Mutations in a minibinder against a Desulfovibrio MarR regulator

The target is a DNA-binding MarR family transcriptional regulator from Desulfovibrio. Its site is mostly helical, with short loops, and mixes nonpolar and charged side chains. The binder has 70 residues and meets the site through two helices and a flexible-looking acidic tail. All structures and binding outcomes here are computed, not measured.

Target sequence: MPFPCILLQIRKTDRQLSQMYGRYLAKSGMRSTQYGLLRAIAAMPEPFITDIGRALSMDQTTVTRNVEKLEKAGLVETGPNPNDTRKKMVRLSAYGKACLDAAEPHRAEAQQRILDGLGEEEAQQLLRLLAKVSDLAQQ

Starting binder: MSEREIVEELAEIYLKLRKKLERIEKSGKYSEEEKKRYREKLKKFQEFYSGVVKKVLKKAFGDDDEEDEQ

Modelled complex:
Amino acid sequence: MPFPCILLQIRKTDRQLSQMYGRYLAKSGMRSTQYGLLRAIAAMPEPFITDIGRALSMDQTTVTRNVEKLEKAGLVETGPNPNDTRKKMVRLSAYGKACLDAAEPHRAEAQQRILDGLGEEEAQQLLRLLAKVSDLAQQ
Amino acid sequence: MSEREIVEELAEIYLKLRKKLERIEKSGKYSEEEKKRYREKLKKFQEFYSGVVKKVLKKAFGDDDEEDEQ
């Protein structure tokens, strides 16, 4: 019997986990994509649109459109780039950070359910194996 | 008070209520009935808060951007 396809198994698991985490995040009123954008912006010290796209593997047109919508909602702000006044840096507003912080416990709850089912040792082992596979894929 | 300022205050209140419940759950000073009352209060506020956030984001993102994330 041939060895099962690792890529397809990962894609299936990714979809199932994304759906699960999305159900938990919905308790904060956010969709998973909206949460992911806010989290990526928060992780960097005033990123450009290109930085956000790179972090999330999203094209620049999609990132620009979504950032504009988040700005209209008041969750993010753009500011002048001191090195190039035509480029704008993106940051969370105080309200955007408050919304992100209010959503984080729900993401953590989803994670805790996985940890409870696997046990901490197996969860750590899973993460190490995924990192090893990622390194092999980058060679 | 703008809609943005209202949502920001609601998010801060929600975080404070969650932290208060965590302390109540760990404390030996509260009965299970009292803990249940706080859990129910937090759940009602969570439902209200999440509805407000969802409405704000729906206005900004529209129905077309609410397509499945799959």

Each mutant is made from, and compared with, the best design so far, called the template.

1. E69T. In the binder's tail, Glu69 forms a salt bridge with target Arg31 and hydrogen bonds to the backbone of Ser32 and Thr33. Under E69T, predicted affinity hardly moves. Threonine holds no steady contact, suggesting that these tail interactions add little.

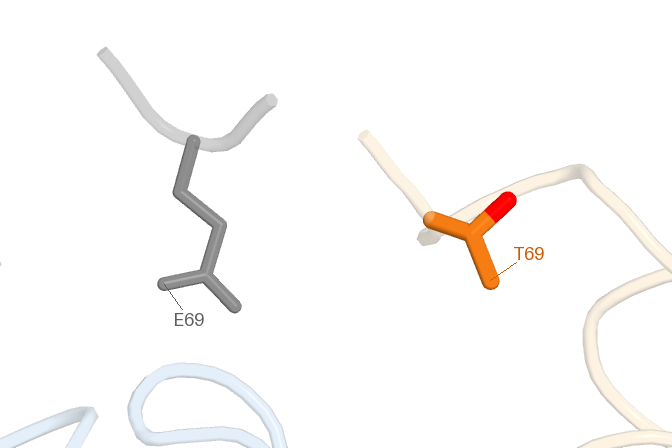
E69T, with the old binder laid onto the new pose (old side chain gray, new orange); target residues, otherwise blue, are too distant to draw. In every panel, a dashed line is a polar contact in that particular model; the description keeps to bonds found in a majority of the models.

2. S50M. Ser50, on binder helix 2, rests against target Ser28. The binder ends up with far better predicted binding, and this mutant becomes the template. Methionine reaches target Ala102, Pro105 and His106, and the pose shifts: binder Val53 meets target Ala102, while binder Arg4 and Tyr49 bond to the target backbone at Ala73 and Ala98. The gain may owe as much to this repositioning as to methionine itself.

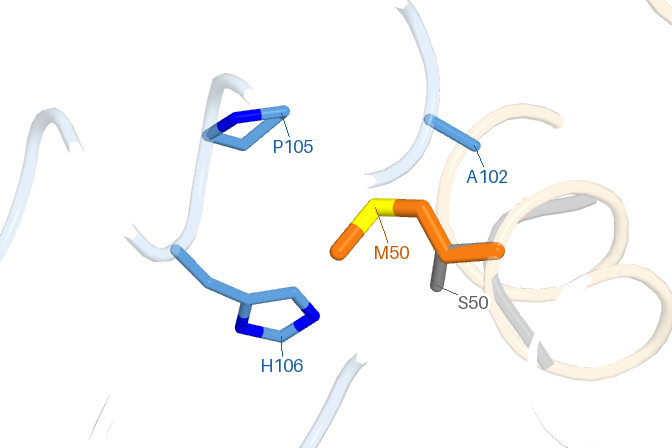
S50M beside target Ala102, Pro105 and His106, with the old binder laid onto the new pose.

3. Y49P+D63P+D68Y. Binder Tyr49 bonds to target Ala98 and touches Ala102. In the tail, Asp63 makes a backbone hydrogen bond with target Arg31, and Asp68 contacts target Thr33 and Asn66. In this variant, the modelled bond with the target is far weaker than in the template. No reliable pose emerges. Proline plausibly disrupts helix 2, though its effect is not isolated.

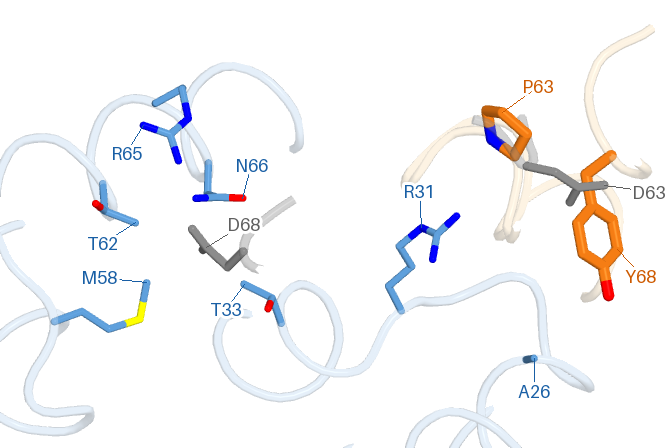
D68Y and D63P, laid onto the earlier pose, near target Arg31, Thr33 and Asn66.

4. A11N+Q46H+Y49F. Ala11, on binder helix 1, touches target Ala98. On helix 2, Gln46 grazes target Pro105, and Tyr49 contacts target Ala98 and Ala102. Under these mutations, predicted affinity moves upward, and all three are kept. Asn11 adds a hydrogen bond to target Asp101. His46 bonds to the backbone of target Ala102 and lies against Pro105 and His106. Phe49 retains target Ala102 but loses the hydrogen bond. The new polar contacts may outweigh that loss.

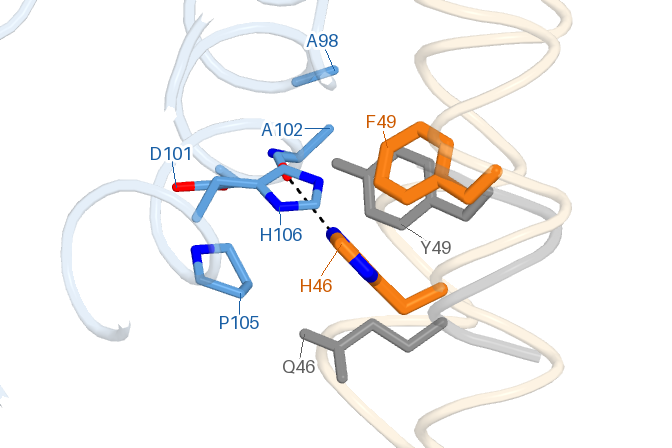
Q46H and Y49F with target Ala98, Ala102, Pro105 and His106.

5. V56I+L57I+Q70L. On helix 2, Val56 touches target Tyr95, and Leu57 touches target Met30 and Leu75. The binder's terminal Gln70 has no steady partner. The binder ends up binding far worse in the prediction and cannot be placed with confidence. Isoleucine branches close to the backbone and may fit position 57 poorly, but the other mutations could contribute.

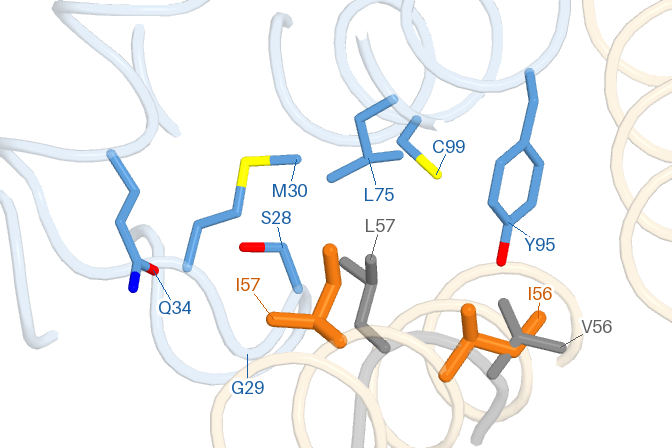
L57I and V56I with target Met30, Leu75 and Tyr95.

6. L15F+R18K+D65N. Leu15, on helix 1, brushes target Lys97 and Asp101, while binder Arg18 and Asp65 make no lasting contact. In this variant, the computed bond is about as strong as in the template. Phe15 and Lys18 have no steady partners, and Asn65 just reaches target Arg31, so these positions seem peripheral.

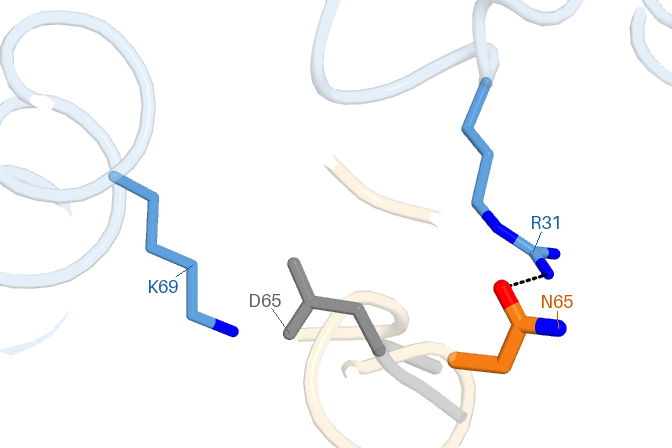
D65N with target Arg31 and Lys69.

7. E8V+M50A+V56I. Glu8, on helix 1, lies against target Ala94 and Tyr95, bonding to the latter's backbone. Met50 touches target Ser28, Ala102 and His106, and Val56 touches target Tyr95. Under these mutations, predicted affinity moves sharply upward, and the mutant becomes the template. Val8 keeps both neighbors, Ala50 touches only target Ser28, and Ile56 skims target Tyr95. Binder Lys54 gains target Lys27, and binder Leu57 gains target Cys99. Removing a charge from a nonpolar patch and letting helix 2 settle are both plausible explanations.

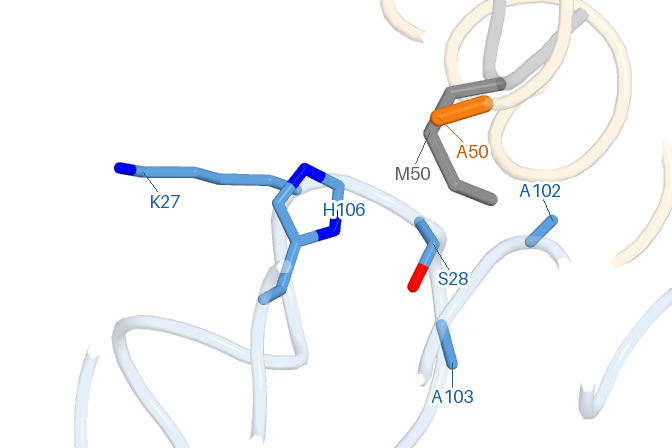
M50A with target Ser28, Ala102 and His106.

8. V8Y+F49H+A50L. Val8 sits against target Ala94 and Tyr95, Phe49 against target Ala98 and Ala102, and Ala50 against target Ser28. The binder ends up with far worse expected binding. There is no dependable pose to inspect, but added bulk at 8 and 50, or polarity at 49, could spoil the fit.

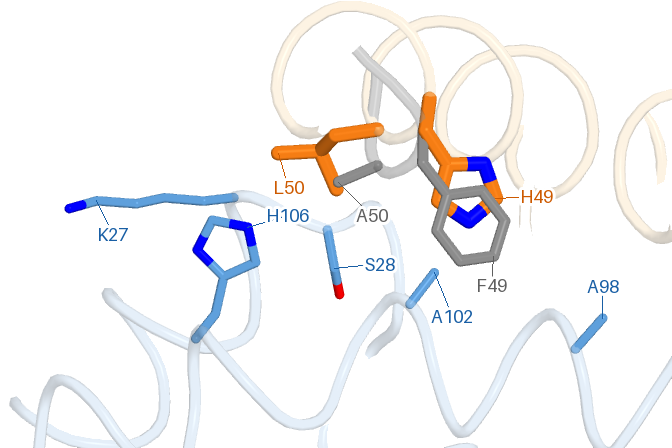
A50L and F49H with target Ser28, Ala98 and Ala102.

9. V8F+Y14H+F61Y. Val8 contacts target Ala94 and Tyr95, and nearby Tyr14 grazes target Asp101 and Pro105. Phe61, on helix 2, lies among target Gln34, Lys69, Ala73 and Leu75. In this variant, the predicted bond is weaker than in the template. His14 and Tyr61 keep the same partners, whereas Phe8 loses target Tyr95, hinting that a ring suits position 8 poorly.

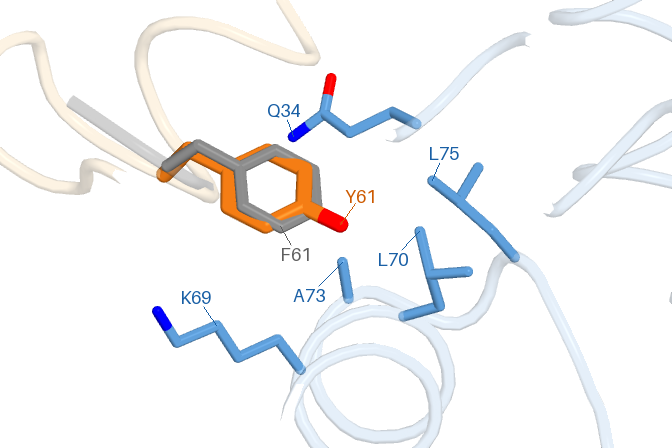
F61Y with target Gln34, Lys69, Ala73 and Leu75.

10. R4Q+L17K+D65A. Arg4, on helix 1, bonds to the backbone of target Ala73 and leans on Tyr95. Binder Leu17 has no steady contact, and Asp65 brushes target Arg31. Under these mutations, computed affinity stays about level. The contacts persist, with glutamine making both of arginine's, so position 4 apparently needs no charge.

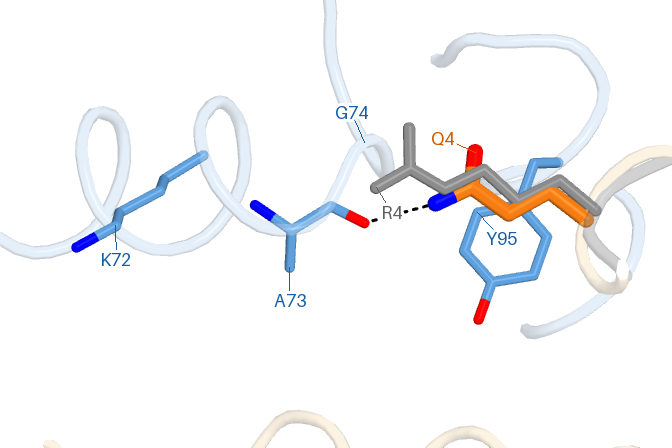
R4Q with target Ala73 and Tyr95.

11. R4Y+F49Q+E67F. Arg4 contacts target Ala73 and Tyr95, Phe49 covers target Ala98 and Ala102, and the tail's Glu67 skims target Arg31, Thr33 and Asn66. The binder ends up binding far worse in the model. Tyr4 lacks the backbone hydrogen bond, and Gln49 loses target Ala98. Phe67 spreads across a target patch including Leu37 and Leu70, but extra tail contacts seemingly cannot offset losses along the helices.

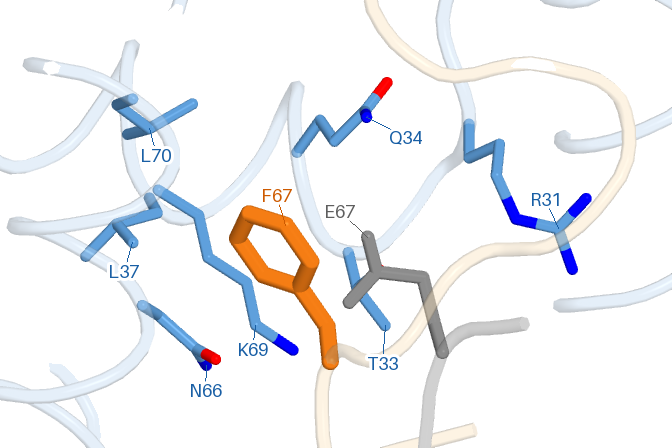
E67F with target Thr33, Gln34, Leu37, Asn66, Lys69 and Leu70.

12. L15Y+L57Y+E69M. Leu15 grazes target Lys97 and Asp101, Leu57 nestles against target Gly29, Leu75 and Cys99, and Glu69 bonds to target Ser32 and Thr33. In this variant, the modelled bond is weaker than in the template. Tyr57 gains target Met30 and a hydrogen bond to Gln34 but loses Cys99, and binder Lys54 leaves target Lys27. Tyr15 has no steady partner, while Met69 touches target Thr33 and Asn66 without hydrogen bonds. The larger ring at 57 may displace helix 2.

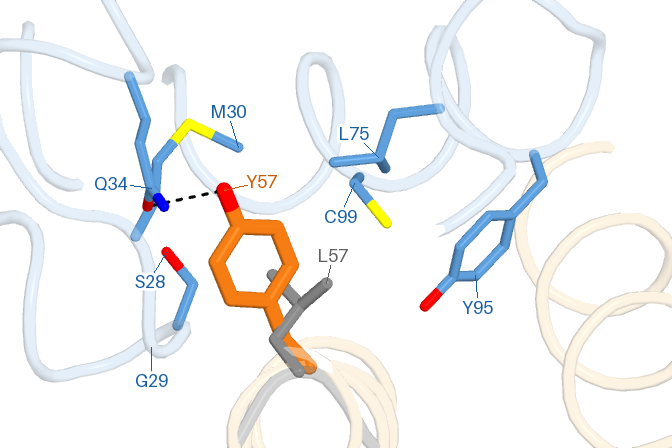
L57Y with target Gly29, Met30, Gln34, Leu75 and Cys99.

13. L57Y. Only binder Leu57, the neighbor of target Gly29, Leu75 and Cys99, changes. Under L57Y, predicted affinity moves downward. Tyrosine keeps those partners and adds target Met30 and a hydrogen bond to Gln34, yet binder Lys54 again loses target Lys27. This mutation alone is enough to hurt, perhaps through crowding or the cost of burying a hydroxyl.

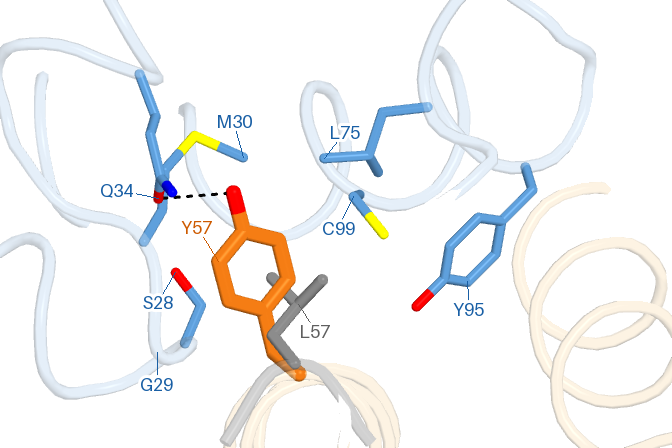
L57Y alone, with target Gly29, Met30, Gln34, Leu75 and Cys99.

14. V7A+H46A+I56V. Binder Val7 touches target Tyr95, as Ile56 does lightly, and His46 engages target Ala102, Pro105 and His106. The binder ends up with worse predicted binding. Ala7 and Val56 both contact target Tyr95, but Ala46 holds nothing steadily. Losing histidine's ring and hydrogen bond is a likely cause, although it is not tested alone.

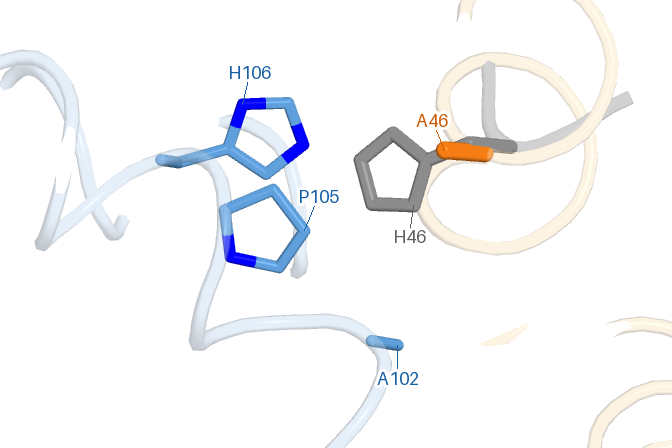
H46A with target Ala102, Pro105 and His106.

15. R4L+K54Y+D68Q. Arg4 contacts target Ala73 and Tyr95, and Lys54, on helix 2, runs along target Lys27, Ser28 and Gly29. The tail's Asp68 has no steady partner. In this variant, the expected bond is far weaker than in the template. Leu4 cannot make the hydrogen bond, Tyr54 loses target Lys27, and binder Ala50 leaves target Ser28, while Gln68 only brushes target Arg31. Both helices may be loosened at once.

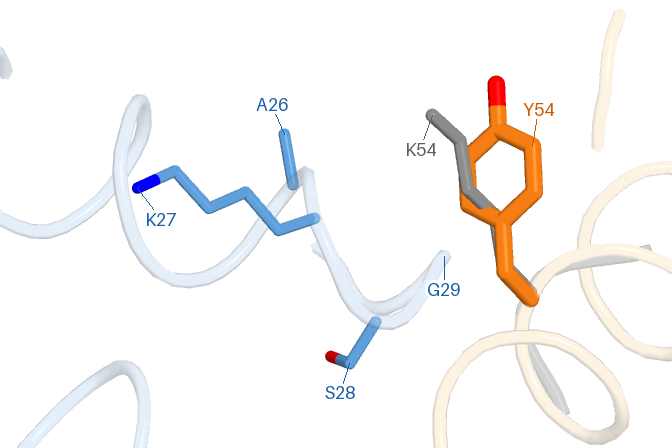
K54Y with target Lys27, Ser28 and Gly29.

16. A50I+L57F+E69P. Ala50 touches target Ser28, Leu57 meets target Gly29, Leu75 and Cys99, and Glu69 bonds to target Ser32 and Thr33. Under these mutations, computed affinity moves downward. Ile50 adds target Lys27, Ala102 and His106, Phe57 adds target Met30, and Pro69 lets go. Binder His46 and Val53 no longer press against target Ala102, suggesting that the bulkier residues prop helix 2 away.

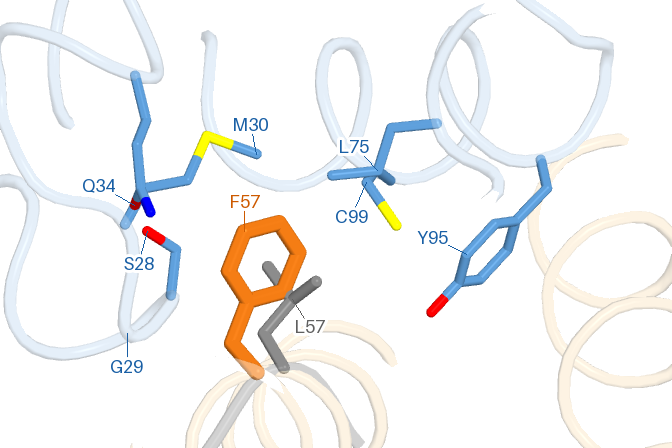
L57F with target Gly29, Met30, Leu75 and Cys99.

The best design is mutant 7, which carries E8V+A11N+Q46H+Y49F+S50A+V56I relative to the start. It is predicted to bind far better than the starting binder, with a confidently modelled interface.

Final binder: MSEREIVVELNEIYLKLRKKLERIEKSGKYSEEEKKRYREKLKKFHEFFAGVVKKILKKAFGDDDEEDEQ

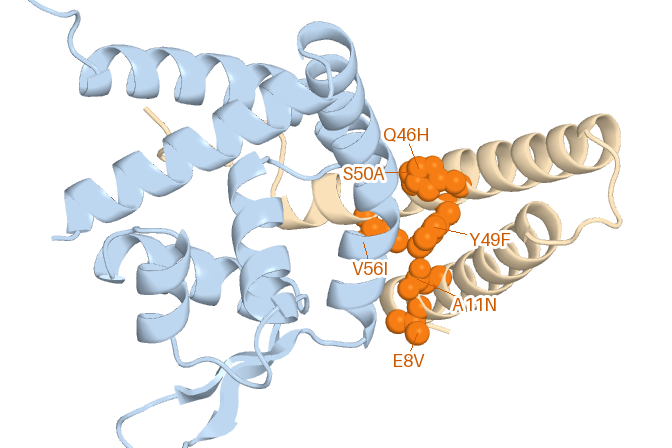
The final complex, with the target pale blue, the binder pale orange and side chains that differ from the start as orange spheres.

The predictions favor an interface carried by the binder's two helices. On helix 1, they favor a hydrogen-bond donor at 4 (arginine or glutamine) for the backbone of target Ala73, compact nonpolar residues at 7 and 8 against target Tyr95, and asparagine at 11 for target Asp101. On helix 2, they favor histidine at 46 and phenylalanine at 49 around target Ala102, and leucine at 57 between target Gly29, Leu75 and Cys99. Binder Val53, Lys54 and Phe61 complete that face. Position 50 does well with alanine or flexible methionine, whereas leucine and isoleucine appear there only in poorer mutants.

Most of these preferences come from combined mutations and remain tentative. The clearest thing to avoid is tyrosine at 57. Rings at 8 or 54, and proline, histidine or glutamine at 49, also accompany weaker predicted binding. No mutant with an altered tail improves the prediction, and added contacts seem to help little when they disturb the fit of the helices.